A single aspartate stands out on this target, a SAM-dependent methyltransferase from Lactococcus. It is an acidic side chain on a helix, with greasy neighbors close by, and a binder must satisfy both characters at once. The binder here is a nanobody, a small antibody domain that reaches its target mostly through three loops, CDR1, CDR2 and CDR3.

The target sequence, which may be one domain of the protein: PKSKADFAFLLHGFYHLKESGTMGIVLPHGVLFRGAAEGTIRQSLLEMGAIDAVIGLPANIFFGTSIPTTVIILEKNRSRRDVLFIDASQDFEKRKNQNVLLDEHIDKIVSIYKKREDIERYAHVASFDEIQENDFNLNIPRY

The starting nanobody: EVQLVESGGGVVQPGGSLRLSCVASRITFGFIFIAWYRQTPGNQRDWLATIIGNEFTIYADSVKGRFTVSRDNAKNTVYLQMNSLRPEDTALYYCRDRTSDYWGQGTLVTVSS

Co-folded model of the target and the binder:
């Protein structure tokens, strides 16, 4: 199934990270909340502290599809289990046939990622207890 | 301690191709947001493209369809493949790690007959 392929890519990259290595991967939004095998893998990653941040990207930034996408940032051997959520869904330039991300939109996302602070309606640092209370669902609006 | 080194620049005829490389030192944690820029004398650096994570790329309109960014994690390298080059692509090309805000020294591309 396609969902197993998404997580296989993530796990392959994660296991090949060097000590304290960091990676980012762009996945379909559904990996944040779908259950069954994906839910089990997501819970395991969260329990080991592997998920550093979840960044929601604007819709319609891929040609030929409106499916939302997410950047998941992982870190190997991370000692904390909180997760930074960034809702960048509104950071784009609207074009006739699609939305586009520009350098300035990426600058904003990176700036917030580096600060790792709560920003009303844009960014939230969720504790592991909060994630657990949400049943390990990483759907960005819950936070 | 983090260093980015660009290479692959040179002289090429209009319509030609070049591939630039951006090699990070072995201390590149967070090599997630890598961007390419170019600069002509007396002007600010122009953003060309960003690669996010392993394969997510975005491009400025001026190069979309002609330039492609890719990466090779085993070599800790990001590439800029430049096709259908034009004289106006003549510039000093830089890569940038956006998380650390570290820049390379640049590699010169000259497109002329």
């Amino acid at each position: 199934p396609k969902s197993k392929a998404d997580f296989a890519f993530l796990l392959h990259g994660f296991y090949h990270l060097k000590e304290s290595g960091t990676m980012g991967i762009v996945l379909p939004h559904g990996v944040l909340f779908r259950g069954a095998a994906e839910g089990t893998i997501r819970q395991s990653l969260l329990e080991m502290g592997a998920i550093d941040a979840v960044i929601g990207l604007p819709a319609n930034i891929f040609f030929g599809t409106s499916i939302p996408t997410t950047v998941i940032i992982l870190e190997k051997n991370r000692s904390r289990r909180d997760v930074l959520f960034i809702d960048a869904s509104q950071d784009f330039e609207k074009r006739k046939n699609q939305n586009v991300l520009l350098d300035e939109h990426i600058d904003k996302i990176v700036s917030i990622y580096k600060k790792r602070e709560d920003i009303e309606r844009y960014a939230h640092v969720a504790s592991f207890d909060e994630i657990q209370e949400n049943d390990f669902n990483l759907n960005i609006p819950r936070y | 301690e983090v260093q980015l080194v660009e290479s692959g620049g040179g002289v090429v005829q209009p319509g030609g191709s070049l591939r630039l490389s951006c090699v990070a030192s072995r201390i590149t944690f967070g090599f997630i947001f890598i961007a390419w820029y170019r600069q002509t004398p007396g002007n600010q650096r122009d953003w060309l493209a960003t690669i996010i994570g392993n394969e997510f790329t975005i491009y400025a309109d001026s190069v979309k369809g002609r330039f492609t960014v890719s990466r090779d994690n085993a070599k800790n390298t990001v590439y800029l493949q430049m096709n259908s080059l034009r004289p106006e692509d003549t510039a000093l090309y830089y890569c940038r790690d956006r998380t650390s805000d570290y820049w390379g020294q640049g590699t010169l591309v000259t497109v002329s007959s």

Residues are numbered sequentially along each chain as shown. The effects described here, structures and outcomes alike, are computed by a prediction model rather than measured, and may not reflect real binding.

The aspartate is Asp103. In the starting model, the binder's Tyr37 and Trp47, both framework residues, rest against it, and Arg98 in CDR3 pairs with its charge. The same target helix carries Ile106, Asp107, Val110 and Lys114. Beside it, CDR1 residues Ile32 and Phe33 cover a strand surface that includes Met23, Gly24 and Ile73, while CDR2 places Phe56 in a hydrophobic patch formed by the target's Val26, Leu57, Ile61, Phe62 and Leu101. Each variant below is built on the incumbent, the best design so far, and is compared with it.

Here is the call for p.Arg98Phe, in CDR3: binding is predicted to be down. Arg98 forms salt bridges with target Asp103 and Asp107, and its side chain hydrogen-bonds to the backbone of Asp103. In the variant the whole pose shifts, and Phe98 lies against target Glu38 and Ile41 instead. A likely reason is that phenylalanine has no charge to offer the two aspartates. The incumbent stays.

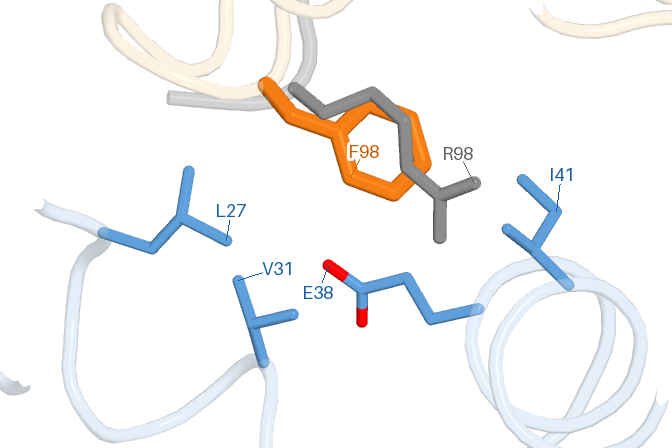
Close-up of p.Arg98Phe, with the old side chain gray, the new one orange and the target's residues, among them Glu38 and Ile41, blue. Each close-up shows one of several predicted models, with close polar atoms joined by dashes; the text counts only contacts that most of the models share.

The sequence containing p.Phe56Tyr, in CDR2, is predicted to bind the target more loosely. Phe56 fills the patch of Val26, Leu57, Ile61, Phe62 and Leu101, whereas Tyr56 keeps only Phe62. Ile32 and Phe33 also lose contacts in CDR1, although binder Asp101 gains a salt bridge with target Lys114. The added hydroxyl probably suits so greasy a patch poorly. The substitution is not kept.

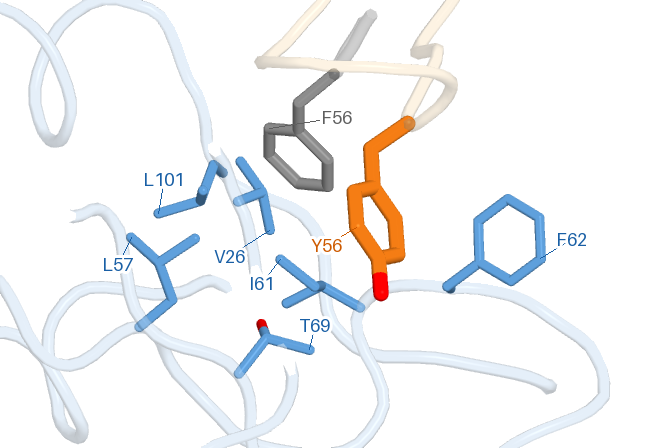
Close-up of p.Phe56Tyr beside target residues Val26, Leu57, Ile61, Phe62, Thr69 and Leu101.

If p.Gly30Leu + p.Ile32Tyr is made, both in CDR1, the binder is expected to bind the target worse. Gly30 only grazes target Thr22, while Leu30 reaches Phe9. Ile32 sits on Met23, Gly24 and Ile73; Tyr32 hydrogen-bonds to Thr22 but gives up Gly24 and Ile73. Contacts made by Phe33, Trp47 and Ile52 disappear too, perhaps because the bulkier side chains disturb the fit. The pair cannot be separated here, and the incumbent stands.

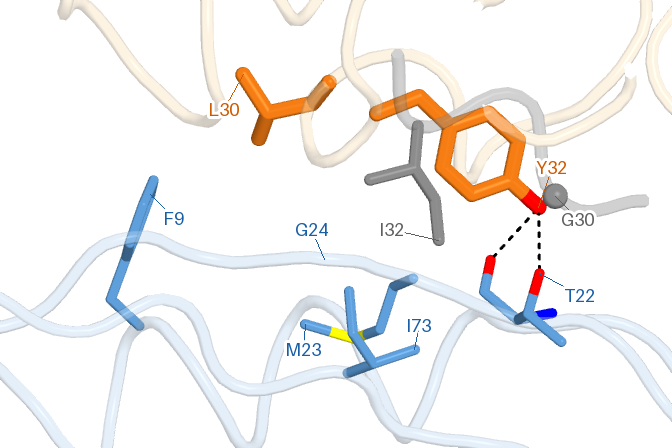
Close-up of p.Gly30Leu + p.Ile32Tyr with target residues Phe9, Thr22, Met23, Gly24 and Ile73.

Relative to the incumbent, p.Ile52Gln, in CDR2, makes the interaction with the target far weaker, by the model's estimate. Ile52 rests on target Val71, a purely hydrophobic contact. With Gln52 the model finds no placement it trusts, so no replacement contact can be read. A polar amide opposite valine is a plausible cause. The incumbent is unchanged.

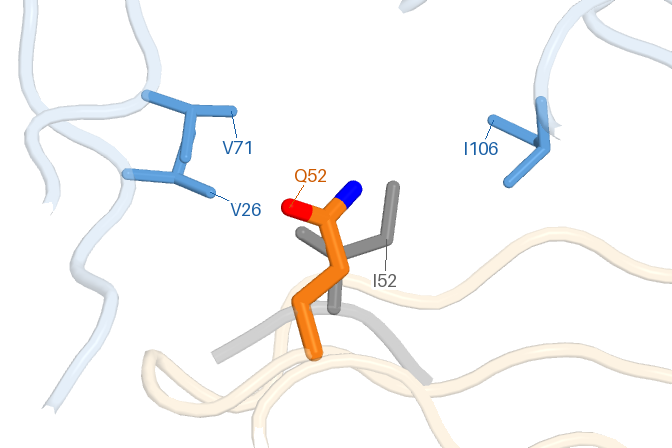
Close-up of p.Ile52Gln, laid onto the earlier design's pose, near target residues Val26, Val71 and Ile106.

Here is the call for p.Arg98Leu + p.Thr99Ile, neighbors in CDR3: predicted binding is down. Arg98 brings its charge to Asp103 and Asp107, and Thr99 hydrogen-bonds through its own backbone to target Lys114. The variant has no dependable pose to compare. Losing the positive charge at 98 may contribute, but the two substitutions come together, so neither can be singled out. Neither is carried forward.

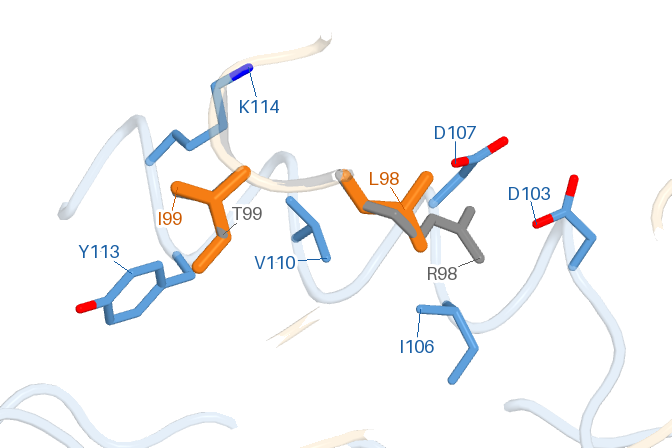
Close-up of p.Arg98Leu + p.Thr99Ile, laid onto the earlier design's pose, with target residues including Asp103, Asp107 and Lys114.

The sequence containing p.Ile52Thr, again in CDR2, is predicted to bind the target much more loosely. The contact at stake is once more Ile52 against target Val71. Threonine is smaller than isoleucine and carries a hydroxyl, so it probably covers valine less well. The model gives no reliable position for Thr52, which leaves the details open. Ile52 remains in the incumbent.

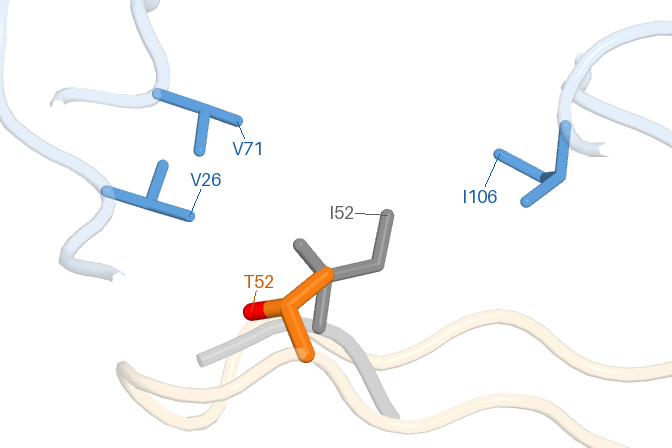
Close-up of p.Ile52Thr, laid onto the earlier design's pose, near target residues Val26, Val71 and Ile106.

If p.Arg96Gly is made, in CDR3, the binder is expected to bind the target about equally well. Arg96 forms a salt bridge with target Asp107, and Gly96 makes no lasting contact at all. Phe33, Tyr37 and Arg98 each lose something as well, while Thr99 comes to rest on target Tyr113. Arg98 still supplies positive charge to Asp107, which may soften the loss. With no predicted gain, the incumbent keeps Arg96.

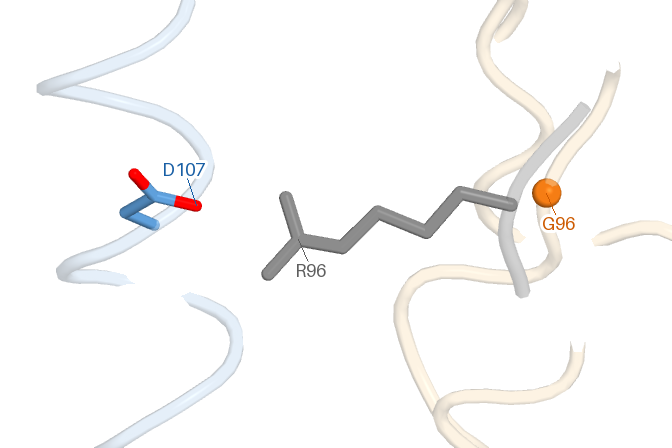
Close-up of p.Arg96Gly facing target residue Asp107.

Relative to the incumbent, p.Gly30His + p.Phe33Arg, both in CDR1, makes the interaction with the target far weaker in the prediction. Gly30 touches Thr22 only lightly, but Phe33 lies on target Ile73 and Val110. Arginine would bring a charge to that hydrophobic surface, a probable penalty. The pose is too uncertain to show where either new side chain goes, and the pair is not split. The incumbent holds.

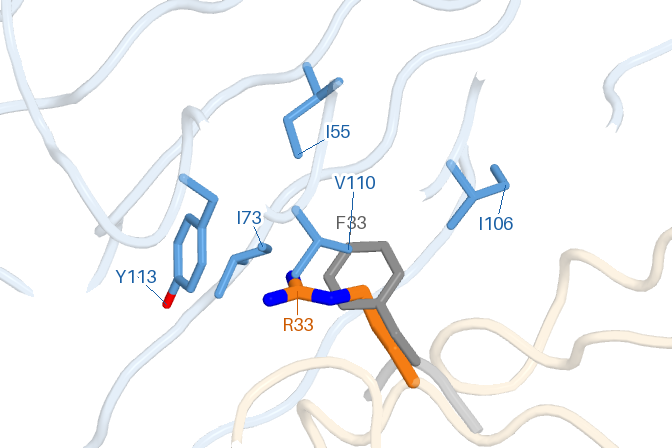
Close-up of p.Phe33Arg, laid onto the earlier design's pose, with target residues Ile55, Ile73, Ile106, Val110 and Tyr113.

Here is the call for p.Arg26Gly + p.Phe33Val, in CDR1: binding is predicted to be far down. Arg26 has no stable contact with the target, whereas Phe33 covers Ile73 and Val110. Valine is hydrophobic too, but much smaller than phenylalanine, and may leave that surface poorly filled. This remains tentative, since Arg26 changes at the same time and the modelled pose is unreliable. Both original residues stay.

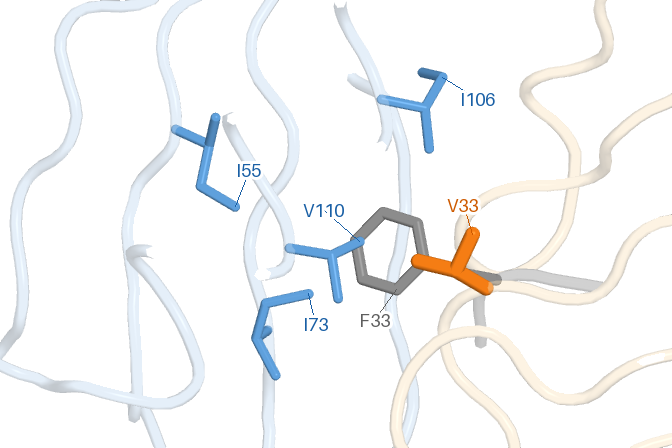
Close-up of p.Phe33Val with target residues Ile55, Ile73, Ile106 and Val110.

The sequence containing p.Gly30Val + p.Thr50Val, one substitution in CDR1 and one in CDR2, is predicted to bind the target much more loosely. The residues replaced make only light contact, Gly30 with target Thr22 and Thr50 with Asp103 and Ile106. Such slight contacts do not explain so large a predicted drop, and the variant yields no trustworthy pose to help. The incumbent is retained.

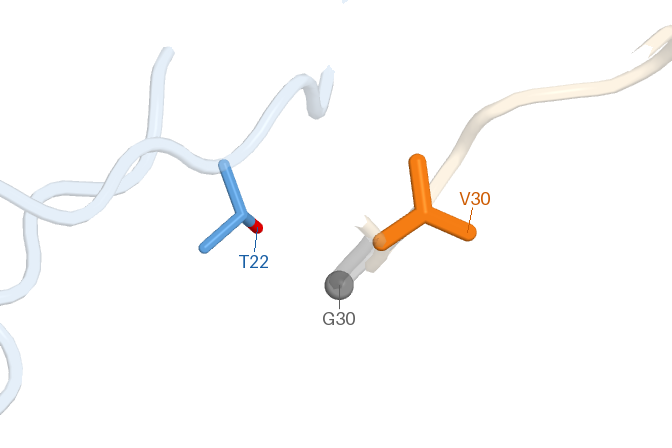
Close-up of p.Gly30Val near target residue Thr22.

If p.Phe33Pro is made, in CDR1, the binder is expected to bind the target far worse. This time position 33 changes alone. Phe33 spans target Ile73 and Val110; proline has no aromatic ring and is smaller, so it probably cannot cover both. The model does not commit to a pose for the variant. Phe33 stays in the incumbent.

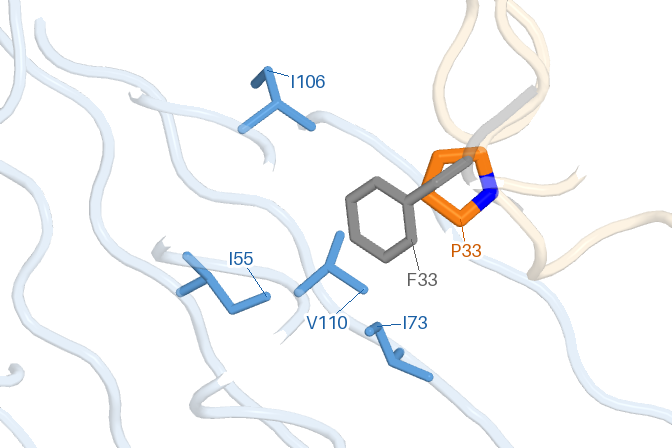
Close-up of p.Phe33Pro, laid onto the earlier design's pose, with target residues Ile55, Ile73, Ile106 and Val110.

Relative to the incumbent, p.Phe29Ser + p.Phe56Leu, in CDR1 and CDR2, makes the interaction with the target stronger, according to the prediction. Phe29 has no lasting target contact, and Ser29 lightly meets Thr22. Leu56 keeps Val26 and Phe62 but gives up Leu57, Ile61 and Leu101. Glu55 now touches Val26, while Arg96 loses its salt bridge with Asp107. Leucine stays hydrophobic, which fits the patch, but the contacts do not show why the pair gains. Both substitutions enter the new incumbent.

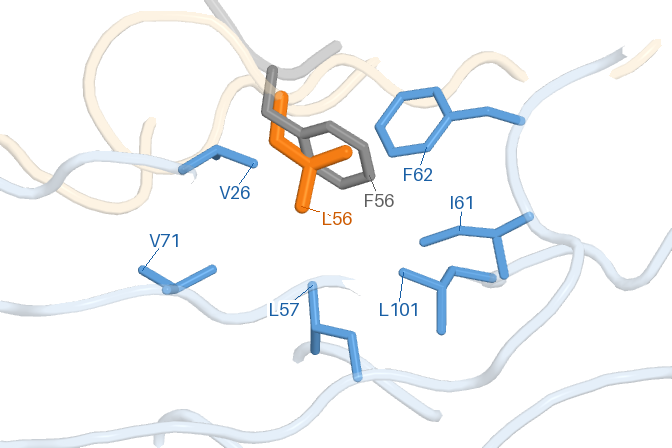
Close-up of p.Phe56Leu with target residues Val26, Leu57, Ile61, Phe62, Val71 and Leu101.

Here is the call for p.Ile32Tyr + p.Asn54Ser, in CDR1 and CDR2: binding is predicted to be far down. Tyr32 actually gains contacts, including a hydrogen bond to target Tyr113. Ser54, however, loses the backbone-to-backbone hydrogen bond that Asn54 shares with Gly24, and Arg98 loses its hydrogen bond to the backbone of Asp103. Binder Lys64 also ends up near target Arg95, where like charges may repel. The two effects remain entangled, and the incumbent stays.

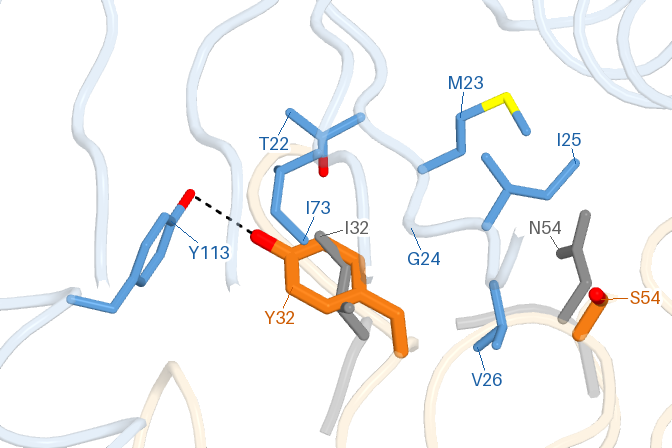
Close-up of p.Ile32Tyr + p.Asn54Ser with target residues Thr22, Met23, Gly24, Ile25, Val26, Ile73 and Tyr113.

The sequence containing p.Leu56Phe + p.Ile58Val, both in CDR2, is predicted to bind the target with about the same tightness. Phe56 regains Leu57, Ile61 and Leu101 and keeps Phe62, but no longer meets Val26. Val58 only brushes Leu101 and Ile106, where Ile58 sits firmly. Both replacements are hydrophobic, which may be why little changes overall, though a gain and a loss could also be cancelling. Leu56 and Ile58 remain.

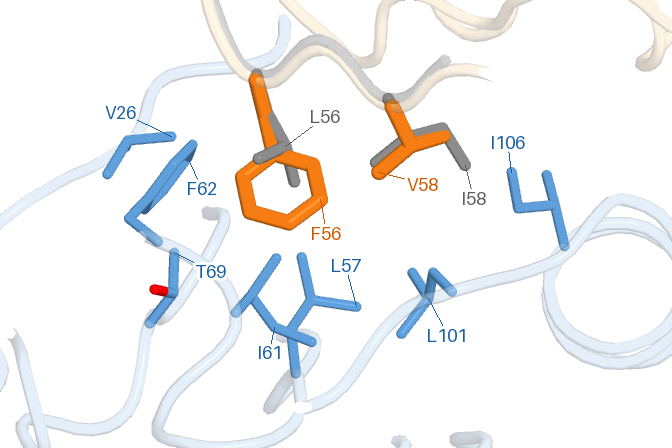
Close-up of p.Leu56Phe + p.Ile58Val with target residues including Val26, Leu57, Phe62, Leu101 and Ile106.

If p.Thr50Ile + p.Gly53Leu is made, in CDR2, the binder is expected to bind the target far worse. Thr50 lightly touches Asp103 and Ile106, and Gly53 lightly touches Gly24. Leucine is far larger than glycine, so crowding beside the strand is possible. No confident structure supports or excludes that, and the pair is not resolved. The incumbent is kept.

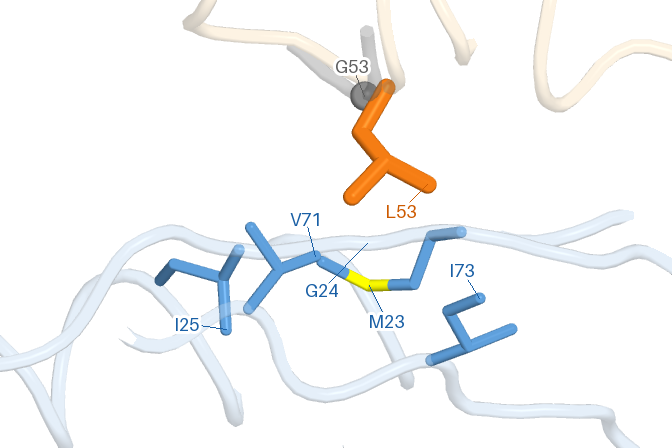
Close-up of p.Gly53Leu with target residues Met23, Gly24, Ile25, Val71 and Ile73.

Relative to the incumbent, p.Gly53Arg + p.Ile58Glu, also in CDR2, makes the interaction with the target far weaker, as modelled. Ile58 rests on target Leu101 and Ile106, and glutamate would set a negative charge against them, a likely cost. Arg53 adds bulk where glycine only skims Gly24, so its share is unknown. The variant's pose cannot be relied on. Neither substitution is adopted.

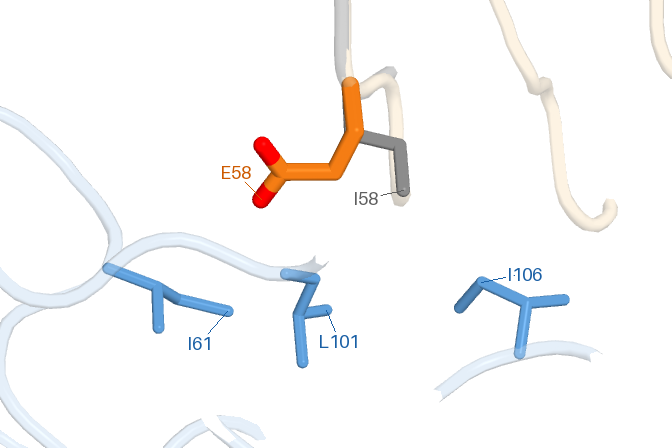
Close-up of p.Ile58Glu, laid onto the earlier design's pose, with target residues Ile61, Leu101 and Ile106.

Here is the call for p.Arg98Tyr, in CDR3: binding is predicted to be up. Arg98 gives up its salt bridges with Asp103 and Asp107. Tyr98 instead hydrogen-bonds to Asp103 and lies against Ile106, Asp107 and Val110. Nearby, Arg96 regains its salt bridge with Asp107, and Tyr37 settles back on Asp103. Tyrosine plausibly suits this mixed surface by pairing a polar hydroxyl with an aromatic ring. It joins Ser29 and Leu56 in the new incumbent.

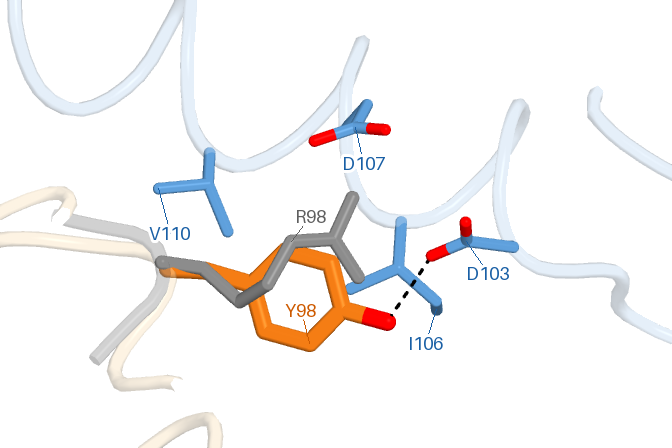
Close-up of p.Arg98Tyr with target residues Asp103, Ile106, Asp107 and Val110.

The sequence containing p.Leu56Asn, in CDR2, is predicted to bind the target much more loosely. Leu56 sits against target Val26 and Phe62. Asparagine is polar, and probably pays a price for facing that patch without offering a hydrophobic surface in return. The model reaches no firm pose, so the lost contacts cannot be traced individually. Leu56 stays.

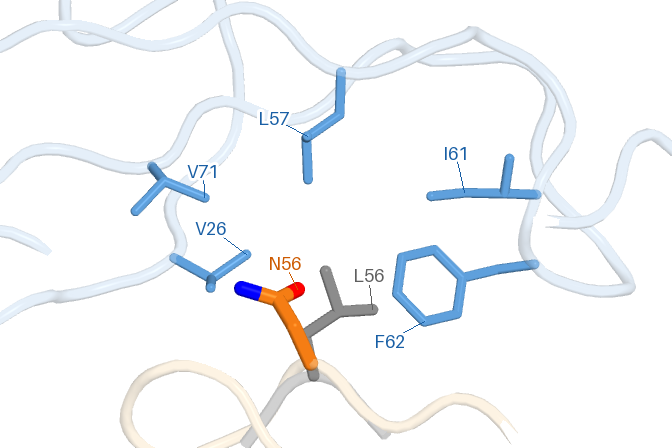
Close-up of p.Leu56Asn, laid onto the earlier design's pose, with target residues Val26, Leu57, Ile61, Phe62 and Val71.

The overall best design therefore carries p.Phe29Ser + p.Phe56Leu + p.Arg98Tyr, and its predicted binding is far better than that of the starting nanobody, with moderate confidence in the interface: EVQLVESGGGVVQPGGSLRLSCVASRITSGFIFIAWYRQTPGNQRDWLATIIGNELTIYADSVKGRFTVSRDNAKNTVYLQMNSLRPEDTALYYCRDYTSDYWGQGTLVTVSS

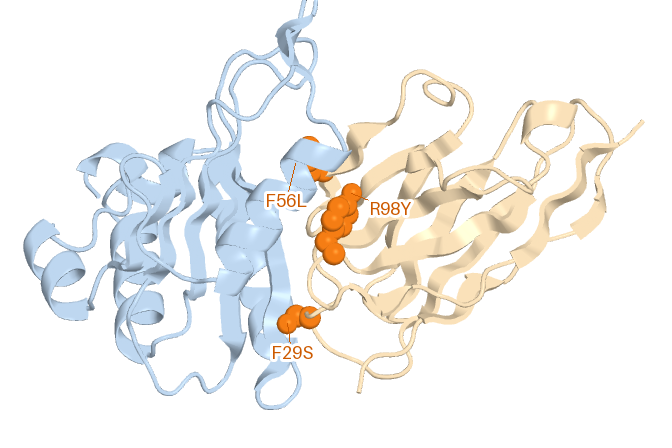
The whole final complex, with the target pale blue, the binder pale orange and the side chains that differ from the start shown as orange spheres.

What does this target want from a binder? The predictions favor hydrophobic side chains over its greasy surfaces. At position 52, isoleucine against Val71 is the clearest case, since glutamine and threonine each fail badly in the model on their own. At 33, they favor phenylalanine over Ile73 and Val110: proline alone is predicted to be far worse, and arginine and valine fare no better, though each arrives with a partner. At 56, leucine or phenylalanine appears workable, while tyrosine is predicted to be worse and asparagine far worse. At 58, isoleucine is the safe choice; valine is tolerated alongside Phe56, and glutamate is doubtful.

Facing Asp103 and its helix, position 98 favors tyrosine, which combines a hydrogen bond with packing. Phenylalanine, tried in the starting background, lacks that hydroxyl and is predicted to be worse. Arg96 can pair with Asp107, but its loss costs little in the model. Asp61 with Arg95, and Asp101 with Lys114, add charge pairs in the final model that no variant tests directly.

Finally, the predictions favor caution around Gly30, Ile32, Thr50, Gly53 and Asn54. Every change there is predicted to weaken binding, but always in company, so the blame at each position remains unsettled. The things to avoid are polar or charged groups against the hydrophobic patches and, more tentatively, added bulk at the glycines.